The binder covered a patch of the arsenic resistance transcriptional regulator ArsR1 from Rhodospirillales made up of helical faces, a strand and adjoining loops. The surface mixed acidic and basic side chains with small nonpolar spots and exposed backbone. Every structure and binding outcome described here was computed, and none was measured.

Target sequence: MIDADTLIQVLGDPTRLRALVLLTEEGTLCVCELTAALDVSQPKMSRHLAAMRALDVVEDWRVANRVFYRLNPGLPVWARRVINHLSDSVIAGHEFKQIGERLKDMPNRPQQRADFNSAEGDRKVGDPVSPEHA

Starting design, a 76-residue minibinder: GADELERALAELERELREHGPRMSVEELEEMGRRAERLLEAIQRDPEAFARLGVRAQEFDVAWRREWREALERAAQ

The predicted pose of the binder on its target:
Amino acid sequence: MIDADTLIQVLGDPTRLRALVLLTEEGTLCVCELTAALDVSQPKMSRHLAAMRALDVVEDWRVANRVFYRLNPGLPVWARRVINHLSDSVIAGHEFKQIGERLKDMPNRPQQRADFNSAEGDRKVGDPVSPEHA
Amino acid sequence: GADELERALAELERELREHGPRMSVEELEEMGRRAERLLEAIQRDPEAFARLGVRAQEFDVAWRREWREALERAAQ
Repeated sequence: MIDADTLIQVLGDPTRLRALVLLTEEGTLCVCELTAALDVSQPKMSRHLAAMRALDVVEDWRVANRVFYRLNPGLPVWARRVINHLSDSVIAGHEFKQIGERLKDMPNRPQQRADFNSAEGDRKVGDPVSPEHA
Repeated sequence: GADELERALAELERELREHGPRMSVEELEEMGRRAERLLEAIQRDPEAFARLGVRAQEFDVAWRREWREALERAAQ
């Protein structure tokens, strides 16, 4: 479970902060989308994502030839609140408008991003009960 | 159990989809508090978390978008 000192260290890097804000706003993004939006090299973005995954802040999965990321659904509510409040401040800024425009204007954005390797994507145990009327 | 938690999440999802664009900021904030309590319950139950954790996070993303839109409506 992440503690406050660790979360603060993660959030203290400008690239990681903005990556987490984008994930809060978009839900899921691939590495290509994050690199395009943040205007950083893919090796730099991948290193930040790997660091955050090792700390259980984000999780990843593959769809076709792409790796997707989201905030870890297991983050405690207090940590999600911290990230959400910071997101509100960041999205109000001029820089984030530019970030959003780069993402919007990105060519070849992936259409399919469903996580079929999670319990939900693998026909989780106890799929929602079929209507009894069948 | 996990089935009860799934039904609660499905109800929140339906409420947001059907009523979200017309909800006030106050109504959405109350929904957000309900969703937070639900997420905590899901996280404490391993079966529920495996089944619903991602879906609950997707709800949070959708809720935040509606909440921001309600703030914008209130500012007009």

The binder's second helix lay against target P73 through R81, while its third ran from the loop around target P73 across to target E25, D88 and I91. Each candidate was compared with the parent sequence, meaning the best design up to that point, which was at first the starting design.

The first candidate carried E40S, in the binder's second helix, where the glutamate had rested against target V77. The modeled complex suggested that the edit greatly loosened binding relative to the parent sequence. No reliable pose emerged. Serine was probably too short and polar to cover the valine as the glutamate's carbon stem had.

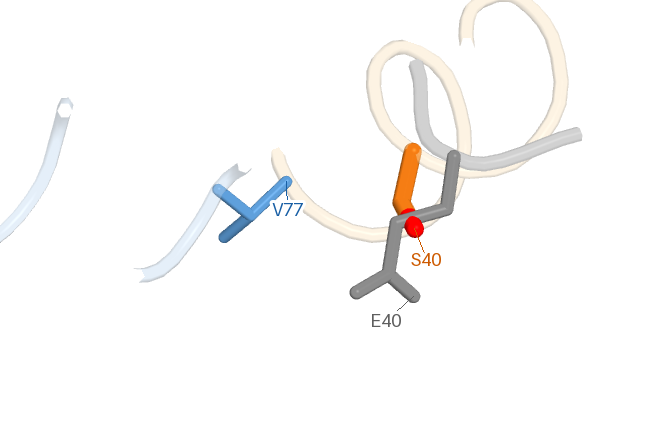
E40S laid onto the parent's pose near target V77, with the old side chain gray, the new one orange and target residues blue. Dashes in these pictures mark polar contacts in a single prediction; some don't hold up in repeat predictions, and the text doesn't count them.

E36D shortened a glutamate one turn away that touched target V77 and formed a salt bridge with target R81. The complex was predicted to form about as readily as the parent's. Aspartate kept both interactions, while binder L39 gained contact with target V77 and binder D60 paired with target R81. Either acid seemed able to reach the arginine, and the parent stayed unchanged.

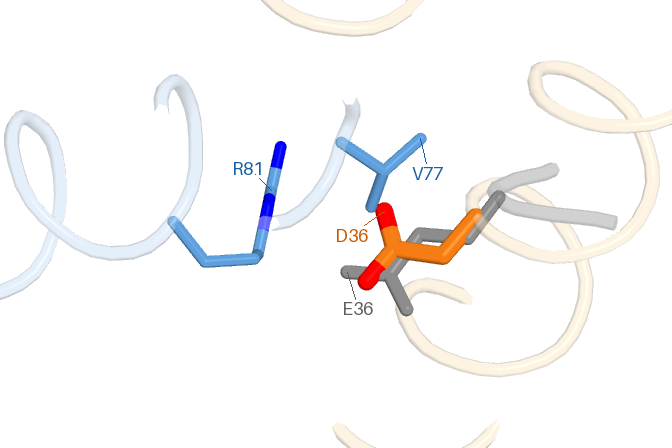
E36D beside target V77 and R81.

V54Y, in the third helix, replaced a valine that sat against target R70. This candidate was expected to fall far short of the parent in binding. It could not be placed with confidence, possibly because the aromatic ring needed more room than the site offered.

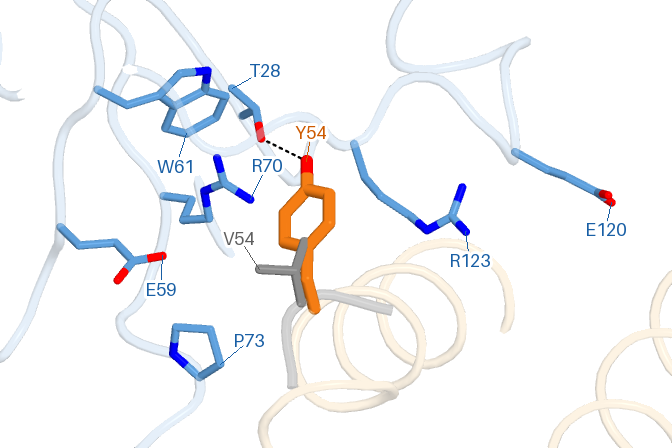
V54Y with target E59, W61, R70 and P73 among its neighbors.

L39E put an acid in place of a second-helix leucine that leaned on target R80. Modeling indicated looser binding than the parent's, and the pose became uncertain. Although glutamate might seem a natural partner for arginine, the leucine's nonpolar contact was probably worth more than a charge pair that would have to shed water to form.

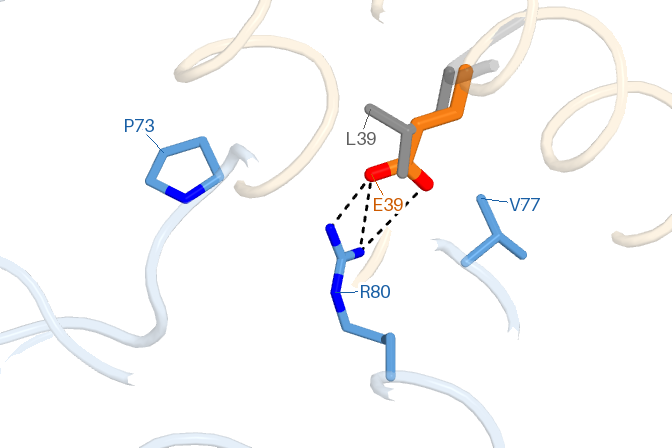
L39E near target P73, V77 and R80.

E72A removed a third-helix glutamate that had no lasting contact with the target. With this edit, the complex was predicted to form more readily, and the candidate became the parent sequence. The alanine also stayed clear of the target, but binder R65 gained a hydrogen bond to the backbone of target E25. Alanine may have steadied the helix, or removing the acid may have freed a nearby arginine.

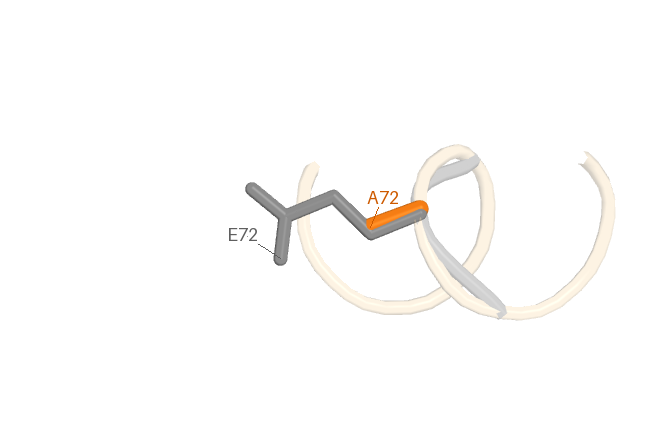
E72A, with no target residue close enough to show.

E40D/R55S shortened the binder glutamate on target V77 and replaced a third-helix arginine that had no regular partner on the target. The variant was expected to bind far less well than the parent, and it had no dependable pose. Poor coverage of the valine by aspartate would fit the serine result, but R55S could also have been responsible.

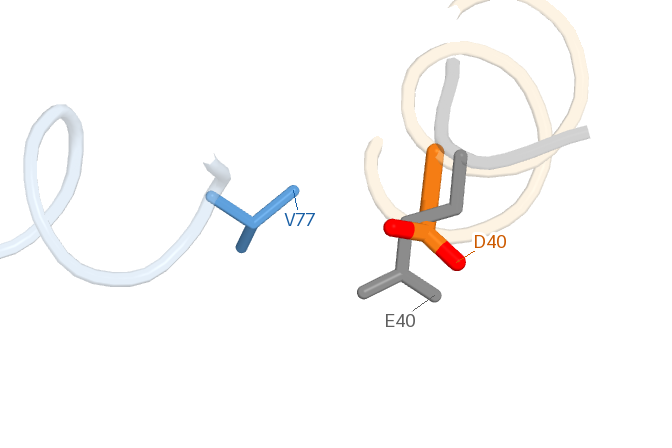
E40D laid onto the parent's pose beside target V77.

R68N changed a third-helix arginine that, in the current parent, formed salt bridges with target E25 and D88 and lay against target I91. The model pointed to much looser binding and settled on no convincing pose. Asparagine, being short and neutral, presumably could neither reach the acids nor offset their charge.

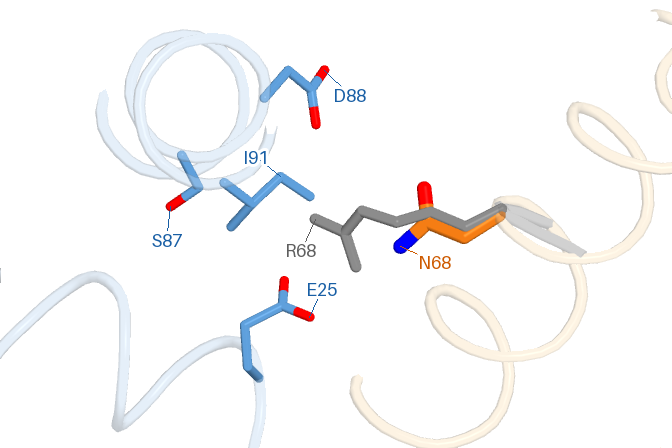
R68N laid onto the parent's pose among target E25, S87, D88 and I91.

L5D altered a leucine in the binder's first helix that made no sustained target contact. The complex was predicted to form far less readily than the parent's, and its arrangement was unresolved. Interface contacts did not explain this, though a charge in place of leucine may have disrupted the binder's own helical packing.

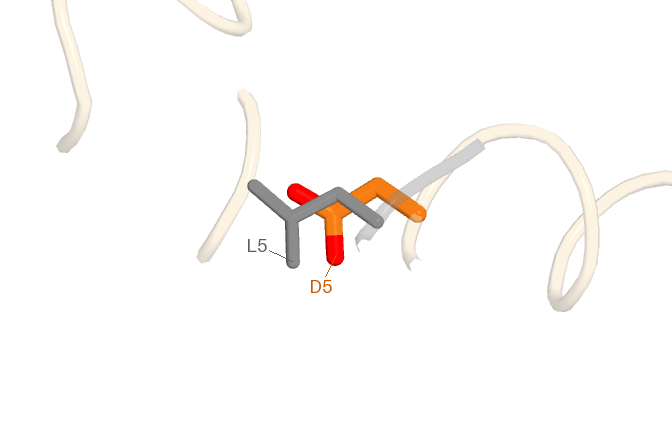
L5D, with no target residue near enough to draw.

E58D shortened a third-helix glutamate that only grazed target N117. The candidate was expected to roughly equal the parent in binding and was not carried forward. The aspartate made no steady contact, and binder Q57 lost its hydrogen bond to target R80. Neither interaction appeared decisive here.

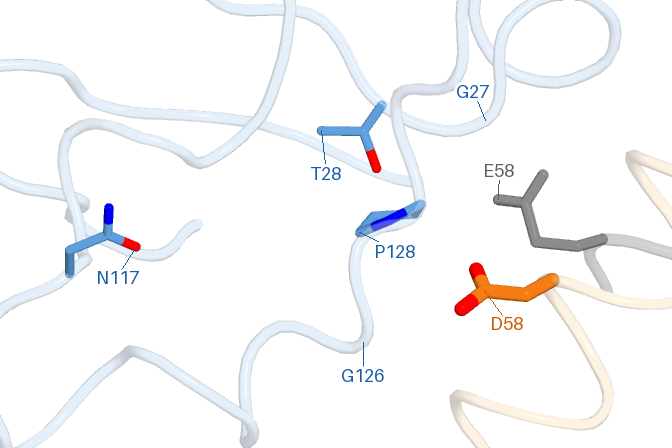
E58D near target G27, T28 and N117.

G53A/E58D combined that same edit with one at a third-helix glycine that brushed target P73. The modeled complex suggested tighter binding, and both edits entered the parent sequence. Binder A53 still only skimmed the proline, and D58 had no steady partner. Because E58D alone had been neutral, G53A was the likelier contributor, perhaps by stiffening the helix, although it was never tested by itself.

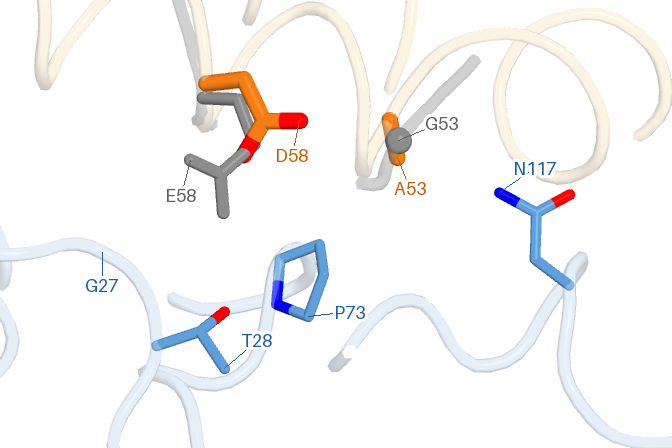
G53A/E58D with target G27, T28, P73 and N117.

V54F again replaced the binder valine that lay on target R70. The complex was predicted to form much less readily than the parent's, with no trustworthy pose. Phenylalanine lacks tyrosine's hydroxyl yet fared similarly, which pointed to ring bulk or the loss of valine's compact shape as the shared problem.

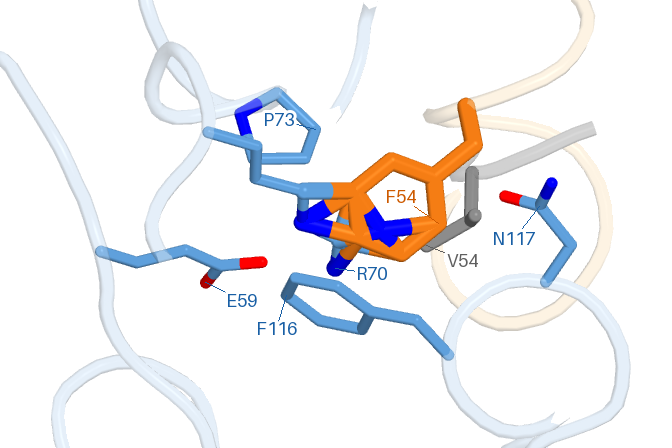
V54F with target E59, R70 and P73 nearby.

L71K placed a charge at a third-helix position where leucine had not consistently touched the target. Binding was expected to match the parent's closely, and the edit was not kept. The lysine stayed off the target too and could probably point into solvent.

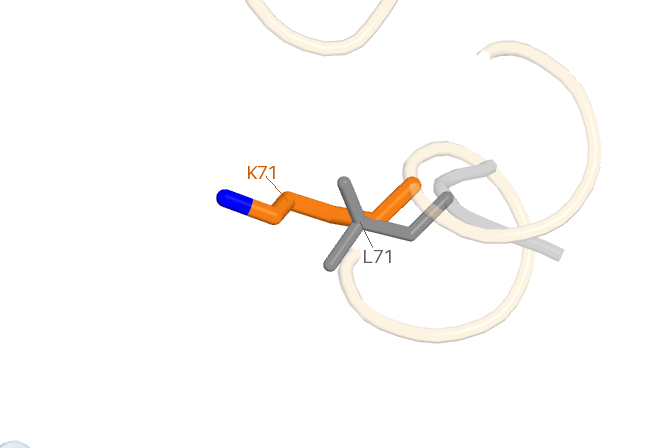
L71K, with no target residue within drawing range.

E40V exchanged the binder glutamate on target V77 for a small hydrophobic residue. The model suggested essentially unchanged binding, so the parent stood. The new valine kept the contact with target V77. Together with the serine and aspartate candidates, this implied that the position needed enough nonpolar surface and could do without the charge.

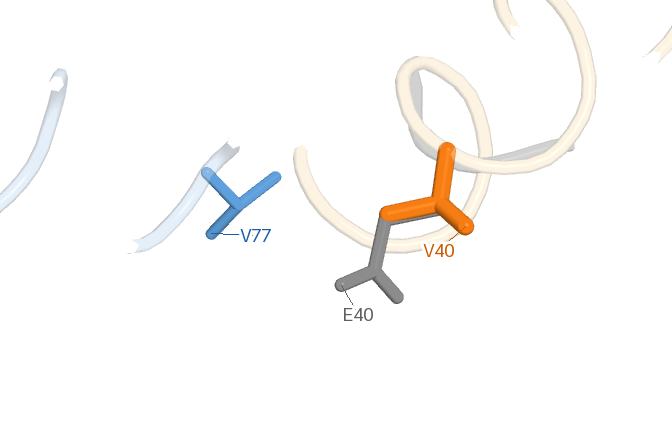
E40V against target V77.

A48L/Q57S made two edits in the third helix. Binder A48 had no persistent target contact, whereas Q57 hydrogen-bonded to the target L71 backbone and to R80 and packed against target L71 and P73. The complex was predicted to form far less readily than the parent's. Serine retained the contacts with target P73 and R80 but lost L71, and L48 remained off the target.

The pose also shifted. Binder E36 and E40 left target V77 and binder L39 left target R80, while binder Q43 picked up target V77 and binder A53 settled onto target P73. Losing the backbone anchor was a plausible cause, but the larger residue at 48 could also have moved the helices.

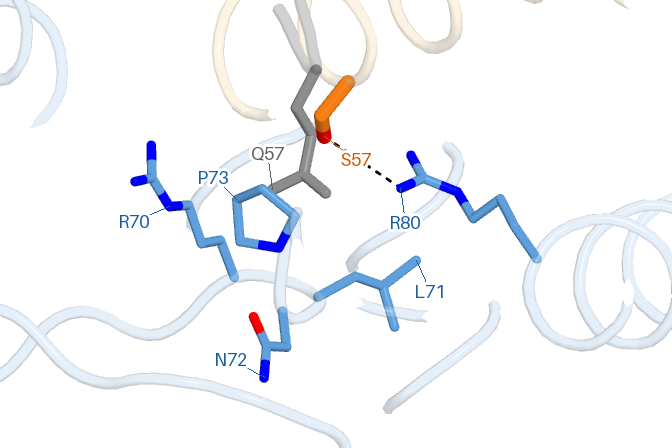
Q57S near target L71, P73 and R80.

Q57Y changed the same glutamine, with its hydrogen bonds to target L71 and R80, on its own. This candidate was expected to trail the parent by a wide margin in binding, and no firm pose was found. Glutamine's amide can both donate and accept hydrogen bonds, and neither a short serine nor a bulky tyrosine seemed to reproduce its reach and geometry.

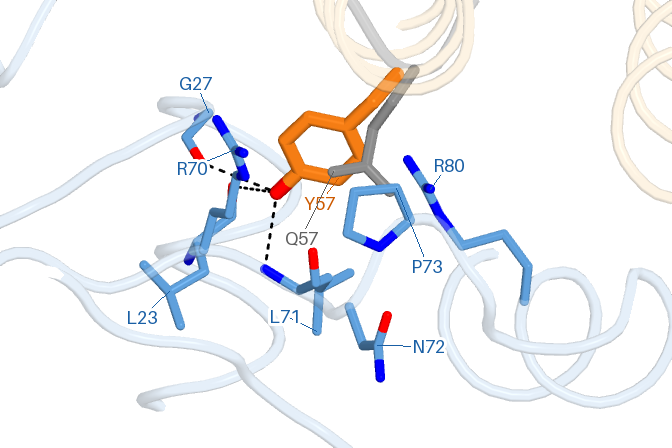
Q57Y surrounded by target R70, L71, P73 and R80.

E36D was tried again on the updated parent, where the glutamate still touched target V77 and paired with target R81. The modeled complex suggested no real change in binding, and the edit was left out. Aspartate again preserved both interactions, supporting the view that this site tolerated either acid.

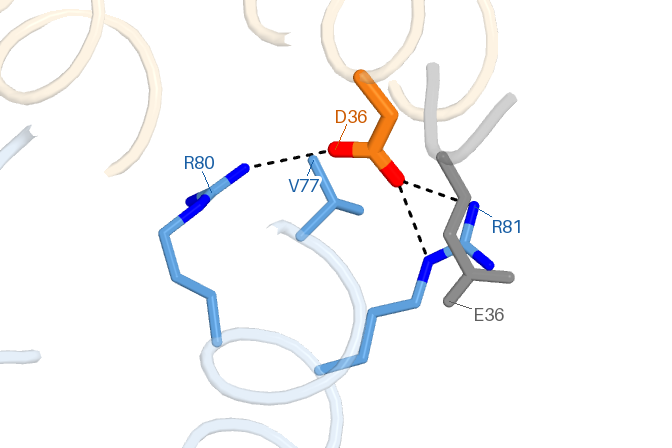
E36D with target V77, R80 and R81.

Q43F/R64I replaced two polar residues with hydrophobic ones. Binder Q43, in the second helix, hydrogen-bonded to the backbone of target P73 and L75. Binder R64, in the third, formed salt bridges with target E25 and D88 and lay against target T24 and N84. The complex was predicted to form much less readily than the parent's and could not be confidently posed. Neither new side chain could supply those polar interactions, but the loss could not be assigned to one edit.

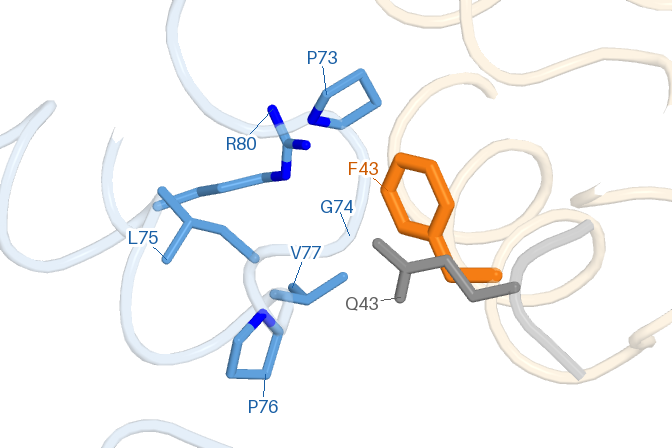
Q43F laid onto the parent's pose beside target P73, G74 and L75.

D60L replaced a third-helix aspartate that had no steady target contact in the parent. The variant was expected to far surpass the parent in binding and became the new parent sequence. The leucine made no steady target contact either, while binder Q43 gained contact with target G74 and binder Q57 lost contact with target P73. These small shifts did not account for so large a gain. Leucine may have stabilized the helix or improved packing within the binder.

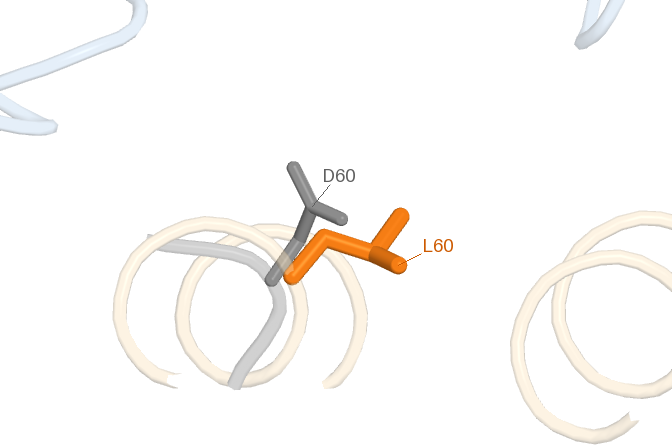
D60L, with no target residue close enough to appear.

The best design overall carried G53A/E58D/D60L/E72A. It had a confidently modeled interface and was predicted to bind far better than the starting design.

Final sequence: GADELERALAELERELREHGPRMSVEELEEMGRRAERLLEAIQRDPEAFARLAVRAQDFLVAWRREWREALARAAQ

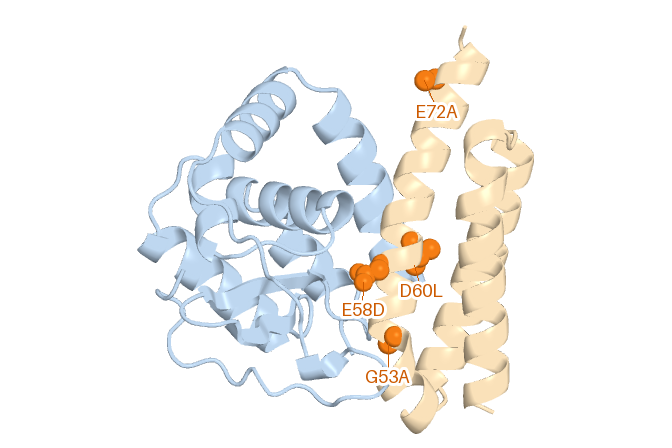
The whole final complex, with the target pale blue, the binder pale orange and the side chains that differ from the start as orange spheres.

The predictions favored a binder that met this target's backbone and charges with well-matched polar side chains. Glutamine at binder 57 held the target L71 backbone, and glutamine at 43 held the P73 and L75 backbone. Arginine at binder 64 faced target E25 and D88, arginine at 68 paired with E25, and arginine at 65 reached the E25 backbone, although 43 and 64 were only changed together and 65 was never changed. Either acid at binder 36 suited target R81. Nonpolar contact was best kept through leucine at binder 39 on target R80, valine or glutamate at 40 on target V77, and a compact valine at 54 on target R70 and P73. Binder F49, V61 and W67 completed the interface but went untested.

The predictions argued against aromatic rings at binder 54 or 57, short polar residues at 40 or 68, and an acid in place of the leucine at 5 or 39. They favored keeping the main contacts and placing helix-friendly, uncharged residues at positions with little or no direct contact, namely alanine at 53 and 72 and leucine at 60.